Side-chain swaps in a minibinder against a Micrococcaceae ATP-binding protein

The surface covered by this 91-residue minibinder, on an ATP-binding protein from Micrococcaceae, was a helix lying beside a strand and the loop leading into it. The helix offered a mix of aliphatic and acidic side chains, the loop a tyrosine and a glycine, and the strand an accessible stretch of backbone.

Target sequence: MKSDARCRIEVVVSDGRELNGLLDKAVDTLLATALERKKNGILVTRHDGSRYTVELSDEVPYGLTHERSI

Starting binder: GPKFPPDAQPLIIDGEDWAKNFEVDANENPILVLIDADGNQIRFDLGENFEEFIEILEIVLKALEARDDDSSAMRGHRAFLRALIKELRRQ

Structure prediction before any mutation:
């Protein structure tokens, strides 16, 4: 099957107080795939104050989680 | 300043600062790399010495949990290590 949503999750919030919980849940969701593949870490990208993506990324070593803003 | 890469997080093992990193070898096995301030490396292959490796991961996790850093990157580090330790113990 094509790799897609199991490797990348978009998080959009209107209430910033819910952001950390939703980001943590997105990371937890990807961890099963990360442990199965043993190749990539998790990259959290802030696109703006309300929109984030969480994804498995070749830019992040396995076992690590990085955050960047663009 | 420290000699660690900017994205490395130091941890204390036996009174020394170590940067930690995870790599994947040519056989796709995860490898933990600890790098001291002088650049010396200790490399652990996850496919060998599981019991000792798990103990080191627990020490790293305790060090990260003791840090007063609630950033999403640090929360992700702790979550990843917890999941990895759990998976290694299940085998």

The binder's second helix made most of the starting contacts. Its Phe80 sat between the target's helix and loop, Leu84 touched target Leu35, and Arg75 formed a salt bridge with target Asp24 and a hydrogen bond to Asn20. From the binder's second strand, Phe22 and Val24 covered target Tyr62. All structures and binding effects here were computed, not measured. Each design was compared with the parent sequence, meaning the best one up to that point.

With Phe80→Arg in the binder's second helix, predicted affinity fell below that of the starting sequence. The phenyl ring had nestled among target Leu31, Ala34, Ile42, Tyr62, Gly63 and Leu64. The arginine variant could not be placed reliably, probably because this largely nonpolar pocket offered little compensation for burying a charge.

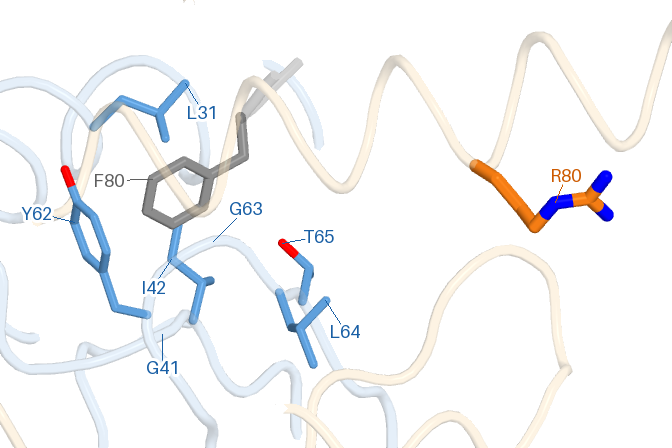
Phe80→Arg overlaid on the earlier pose, with the old side chain gray, the new one orange and target residues, including Leu31, Ile42 and Tyr62, blue. These views use one predicted model apiece and draw its polar contacts as dashes; the discussion ignores those that don't recur across predictions.

The binder bearing Gln41→Glu, in its fourth strand, was predicted to stick far better than the parent sequence. Neither side chain made a lasting contact with the target. Binder Ala83 newly touched target Leu31, but the contacts did not really explain so large a gain. Glu41 was carried forward.

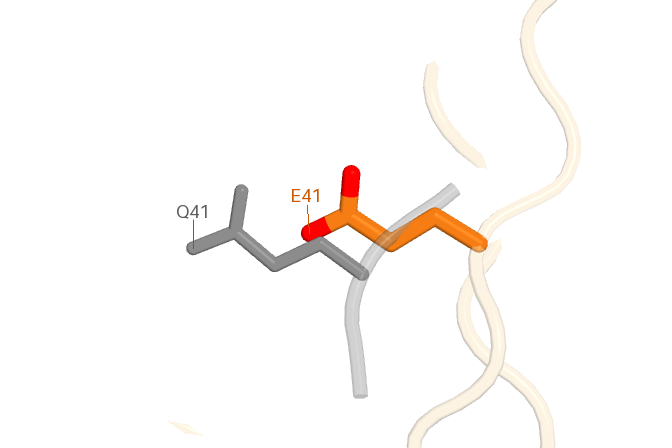
Gln41→Glu, with no target residue near enough to draw.

The Ala79→Lys variant, altered in the second helix, bound far worse in the prediction. Alanine had only grazed target Asp28 and Leu31, whereas lysine lay against Asp24 and Asp28 and formed a salt bridge with the latter. That ion pair apparently did not repay the cost of fitting a long side chain against the target helix.

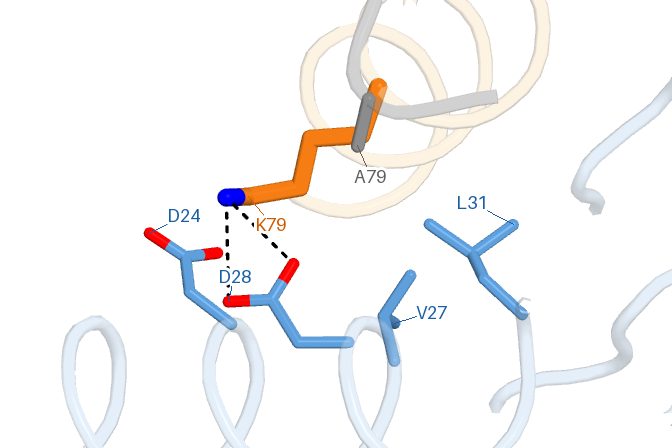
Ala79→Lys beside target Asp24, Val27, Asp28 and Leu31.

According to the prediction, Phe80→Tyr made the binder far worse at holding the target. Phenylalanine had contacted target Leu31, Leu35, Tyr62 and Gly63, and adding just a hydroxyl left no trustworthy docking arrangement. Taken with the arginine result, this suggested a pocket intolerant of polar groups or extra length.

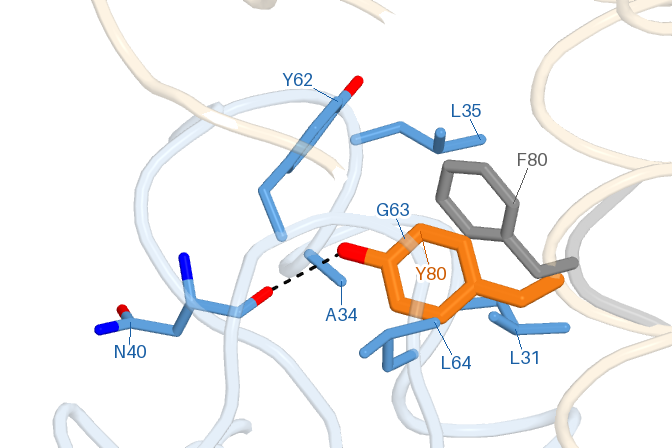
Phe80→Tyr among target Leu31, Ala34, Leu35 and Tyr62.

After His77→Asn in the second helix, computed affinity rose. Histidine had rested on target Leu64 and Thr65, and asparagine gave up that packing but kept the hydrogen bond to the Thr65 backbone. Elsewhere, binder Gln9 reached target Leu64 and binder Glu28 reached target Lys38, while the Ala83 contact disappeared. Perhaps the smaller residue made the same bond with less crowding. Asn77 joined the parent sequence.

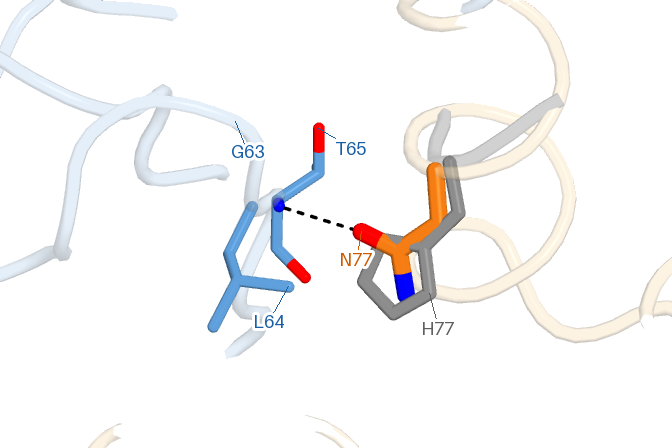
His77→Asn beside target Gly63, Leu64 and Thr65.

The binder carrying Ala79→Lys, now alongside Asn77, was predicted to stick worse than its parent. Once more a glancing contact gave way to packing on target Asp24 and Asp28, with a salt bridge to Asp28. Added contacts from binder Phe22 to target Gly63 and binder Phe80 to target Ala34 did not rescue it.

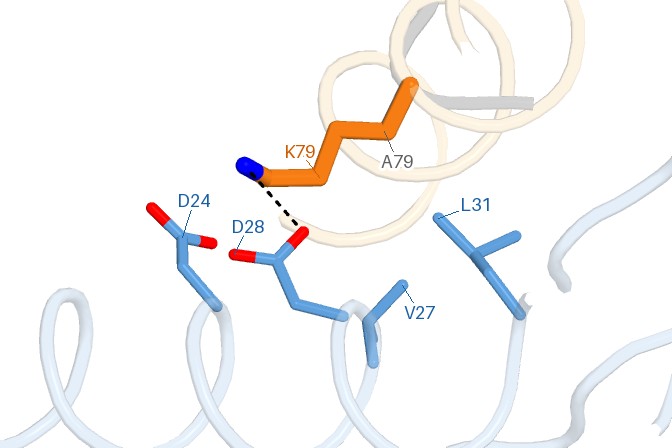
Ala79→Lys with target Asp24, Val27, Asp28 and Leu31.

As for Ala79→Val, modelled binding was far worse. Alanine had fitted lightly against target Asp28 and Leu31, but with valine the binder found no dependable placement. Since valine is uncharged, bulk seemed the likeliest problem it shared with lysine.

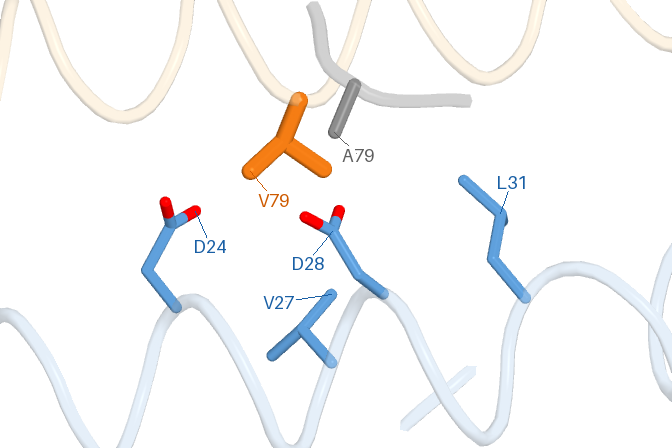
Ala79→Val facing target Asp24, Val27, Asp28 and Leu31.

In the prediction, Lys20→Tyr on the binder's second strand improved its hold. Lysine had merely brushed target Gly63 and Leu64, while tyrosine settled onto Leu64, plausibly because a ring covers a leucine better than a flexible, charged chain does. Binder Phe22 gained target Gly63, and binder Glu28 let go of target Lys38. Tyr20 was kept.

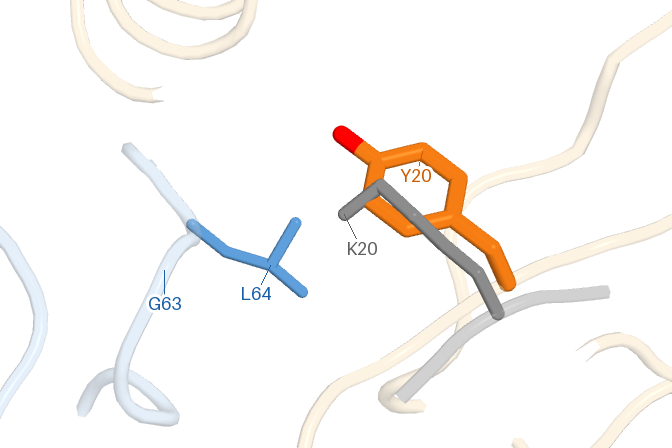
Lys20→Tyr next to target Gly63 and Leu64.

Following Phe22→Ser on the same strand, predicted affinity dropped sharply. The ring had covered target Tyr62 and Gly63, but serine made no persistent contact and the binder docked differently. Glycine leaves its backbone open to a flat ring, and a small polar side chain presumably could not replace that cover.

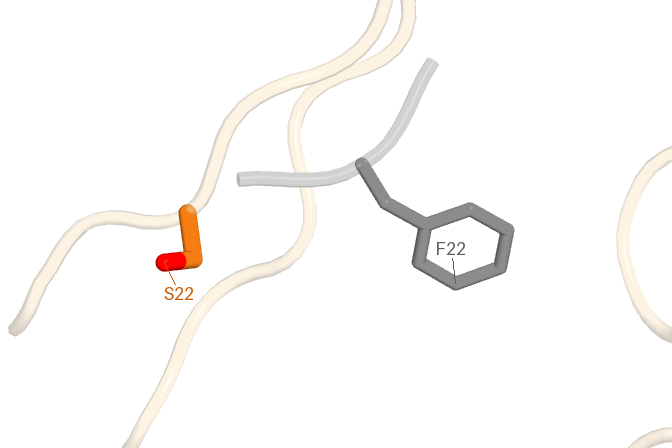
Phe22→Ser in superposed binders, with no target residue close enough to show.

The design bearing Ala79→Glu was expected to stick far worse than the parent sequence. Alanine's light touch on target Asp28 and Leu31 vanished, and the binder shifted to a pose where glutamate had no stable partner. Repulsion from target Asp24 and Asp28 may have compounded the size problem at this position.

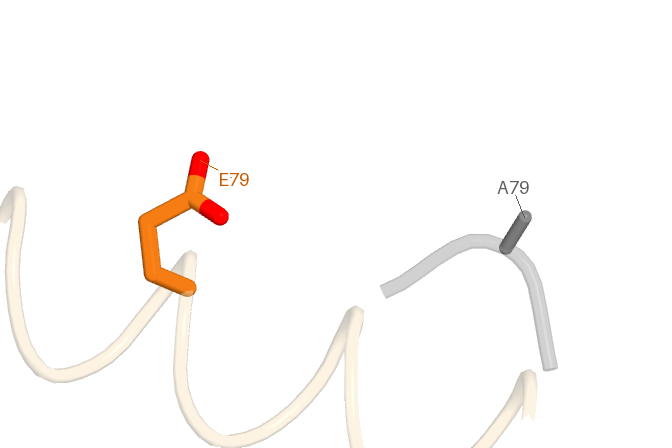
Ala79→Glu in superposed binders, with no target residue within drawing range.

For Gln9→Arg, in the binder's first strand, the computed result was much weaker binding. Glutamine had only skimmed target Leu64 in the parent, and arginine held on to nothing in a changed pose. Losing so marginal a contact did not account for the effect.

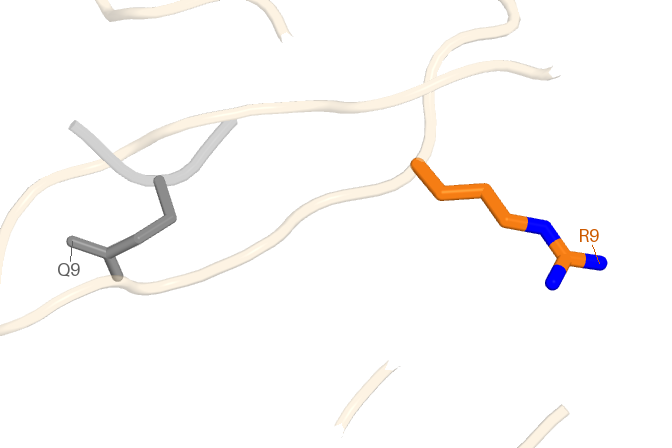
Gln9→Arg in superposed binders, with no target residue near enough to appear.

By the prediction, Asn77→Phe left the binder far worse at holding the target. The hydrogen bond to the target's Thr65 backbone was lost, and the ring lay against target Lys25 in a different arrangement. A phenyl group cannot make the bond that histidine and asparagine both supplied, which had probably helped set the helix in register.

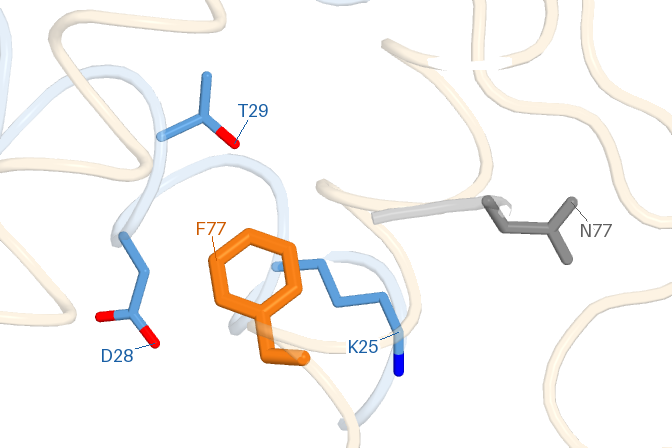
Asn77→Phe in superposed binders, with target Lys25, Asp28 and Thr29.

With Gly76→Tyr in the second helix, modelled affinity decreased. Glycine had scarcely met target Val27 and Thr65, whereas tyrosine contacted both, plus Asp24 and Glu67. Binder Asp7 gained target Leu64, but binder Tyr20, Ala73 and Arg75 lost their respective interactions with target Leu64, His66 and Asn20, the last a hydrogen bond. The ring seemed to wedge the surfaces apart.

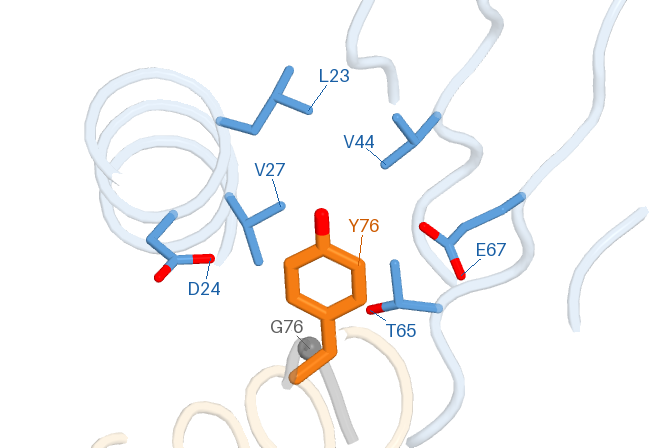
Gly76→Tyr among target Asp24, Val27, Thr65 and Glu67.

The binder with Asn77→Tyr was predicted to stick far less well than its parent. It moved to another pose, trading the bond to the target's Thr65 backbone for packing on target Lys25 and hydrogen bonds to that residue's backbone and to Thr29. Like phenylalanine, tyrosine was probably too large for the original site.

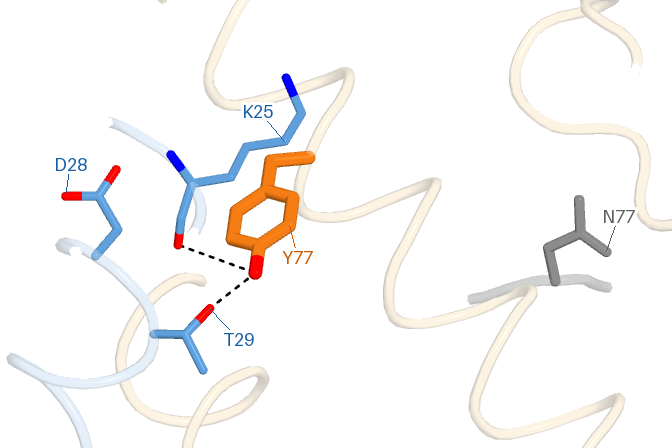
Asn77→Tyr in superposed binders, near target Lys25, Asp28 and Thr29.

The Ser72→Val variant, changed at the start of the second helix, bound better in the prediction. Serine had hydrogen-bonded to target Glu67, while valine packed against Leu23, Val44 and Glu67, and binder Asn77 picked up target Leu64. Covering this nonpolar patch was apparently worth more than a bond for which water could compete. Val72 was carried forward.

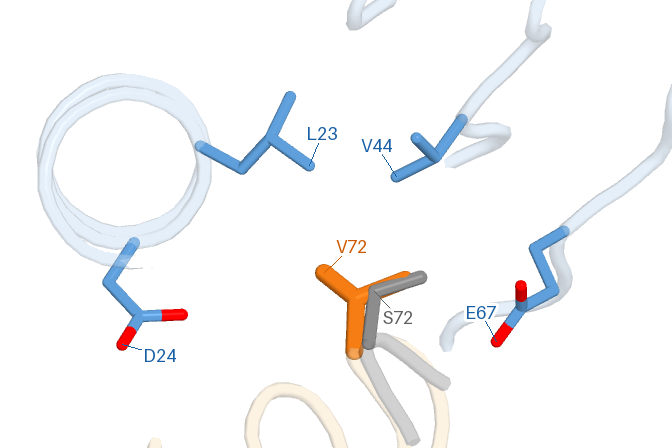
Ser72→Val beside target Leu23, Asp24, Val44 and Glu67.

According to the calculation, Gly76→Asn greatly weakened the binder's hold. Asparagine pressed on target Val27 and Thr65, which glycine had hardly touched, and neighbouring binder Asn77 lost target Leu64. As with tyrosine, a side chain here appeared to obstruct the helix's close approach.

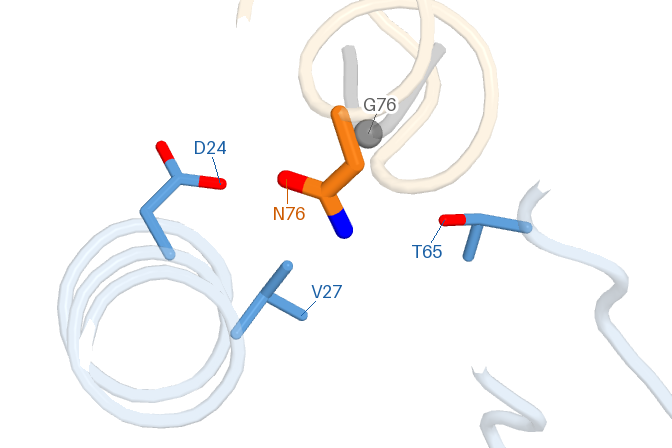
Gly76→Asn facing target Asp24, Val27 and Thr65.

After Ser71→Arg, in the binder loop before the second helix, predicted affinity was about the same. Both residues only grazed target Glu67, so the added positive charge produced no salt bridge. The parent sequence kept its serine.

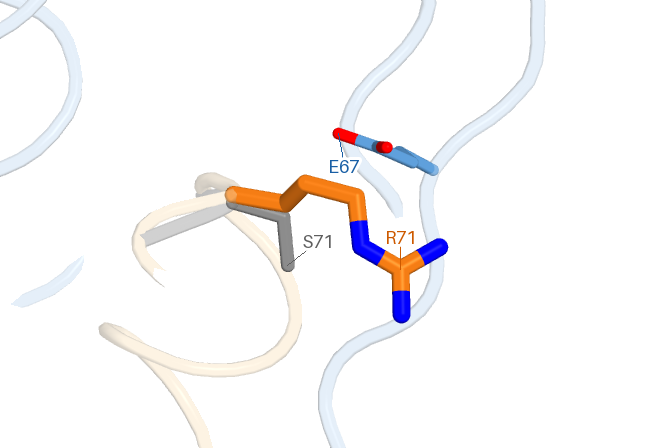
Ser71→Arg near target Glu67.

The binder bearing Val24→Glu, on its second strand, was computed to stick far worse than the parent. Valine had leaned on target Lys38 and Tyr62, but glutamate made no enduring contact and the binder sat differently. Despite the nearby lysine, this spot seemed to call for nonpolar packing.

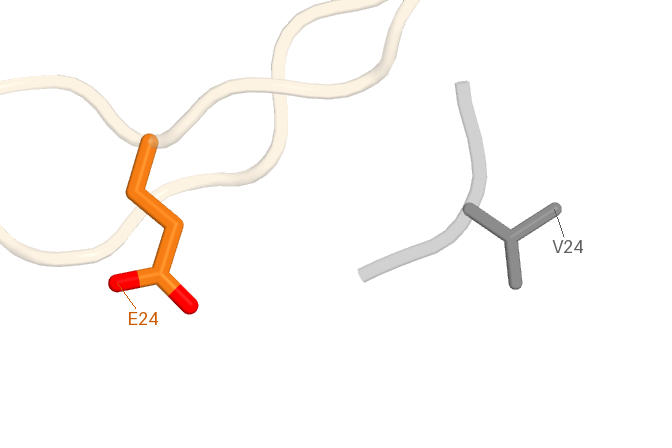
Val24→Glu in superposed binders, with no target residue close enough to draw.

As for Leu84→Lys in the second helix, expected binding was roughly unchanged. Lysine preserved leucine's contact with target Leu35, presumably through its methylene groups, and added a hydrogen bond to target Tyr62. That brought no clear advantage, and Leu84 stayed.

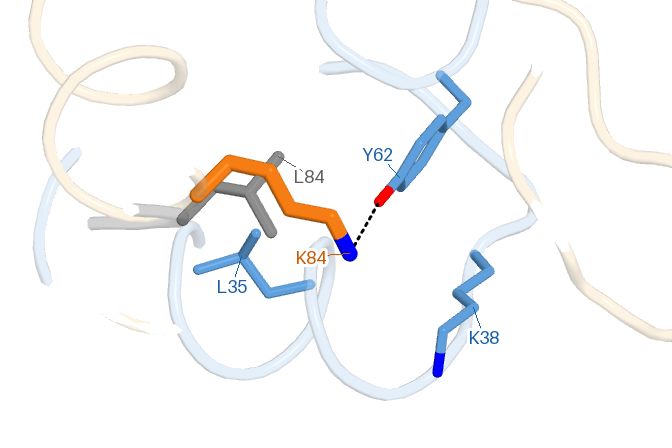
Leu84→Lys beside target Leu35, Lys38 and Tyr62.

The best design overall combined Lys20→Tyr + Gln41→Glu + Ser72→Val + His77→Asn. It was predicted to bind far better than the starting binder, with a confidently modelled interface.

Final binder: GPKFPPDAQPLIIDGEDWAYNFEVDANENPILVLIDADGNEIRFDLGENFEEFIEILEIVLKALEARDDDSVAMRGNRAFLRALIKELRRQ

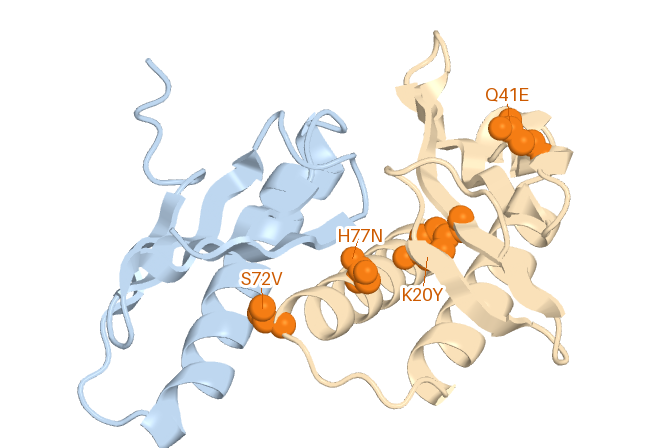
The whole final complex, with the target pale blue, the binder pale orange and side chains that differ from the start as orange spheres.

The predictions favored a binder that laid nonpolar side chains over the target's loop and the flanking helix and strand. That meant phenylalanine at binder position 80, between target Leu31, Leu35 and Tyr62, aromatic rings at 20 and 22 over target Tyr62 to Leu64, and valines at 24 and 72, the latter against target Leu23 and Val44. The polar anchors were a compact asparagine at 77, bonded to the target's Thr65 backbone, and binder Arg75, never varied, paired with target Asp24. Glutamate was preferred at binder position 41 for reasons the contacts left open, while 71 and 84 each tolerated a basic residue.

The predictions disfavored anything tried that was larger than glycine at binder position 76 or alanine at 79, where the helix ran close to the target. They also went against polar replacements at 22, 24 and 80, large aromatics at 77, and arginine at 9. Extra contacts, even a salt bridge, did not improve modelled binding where the helix appeared to have no room for them.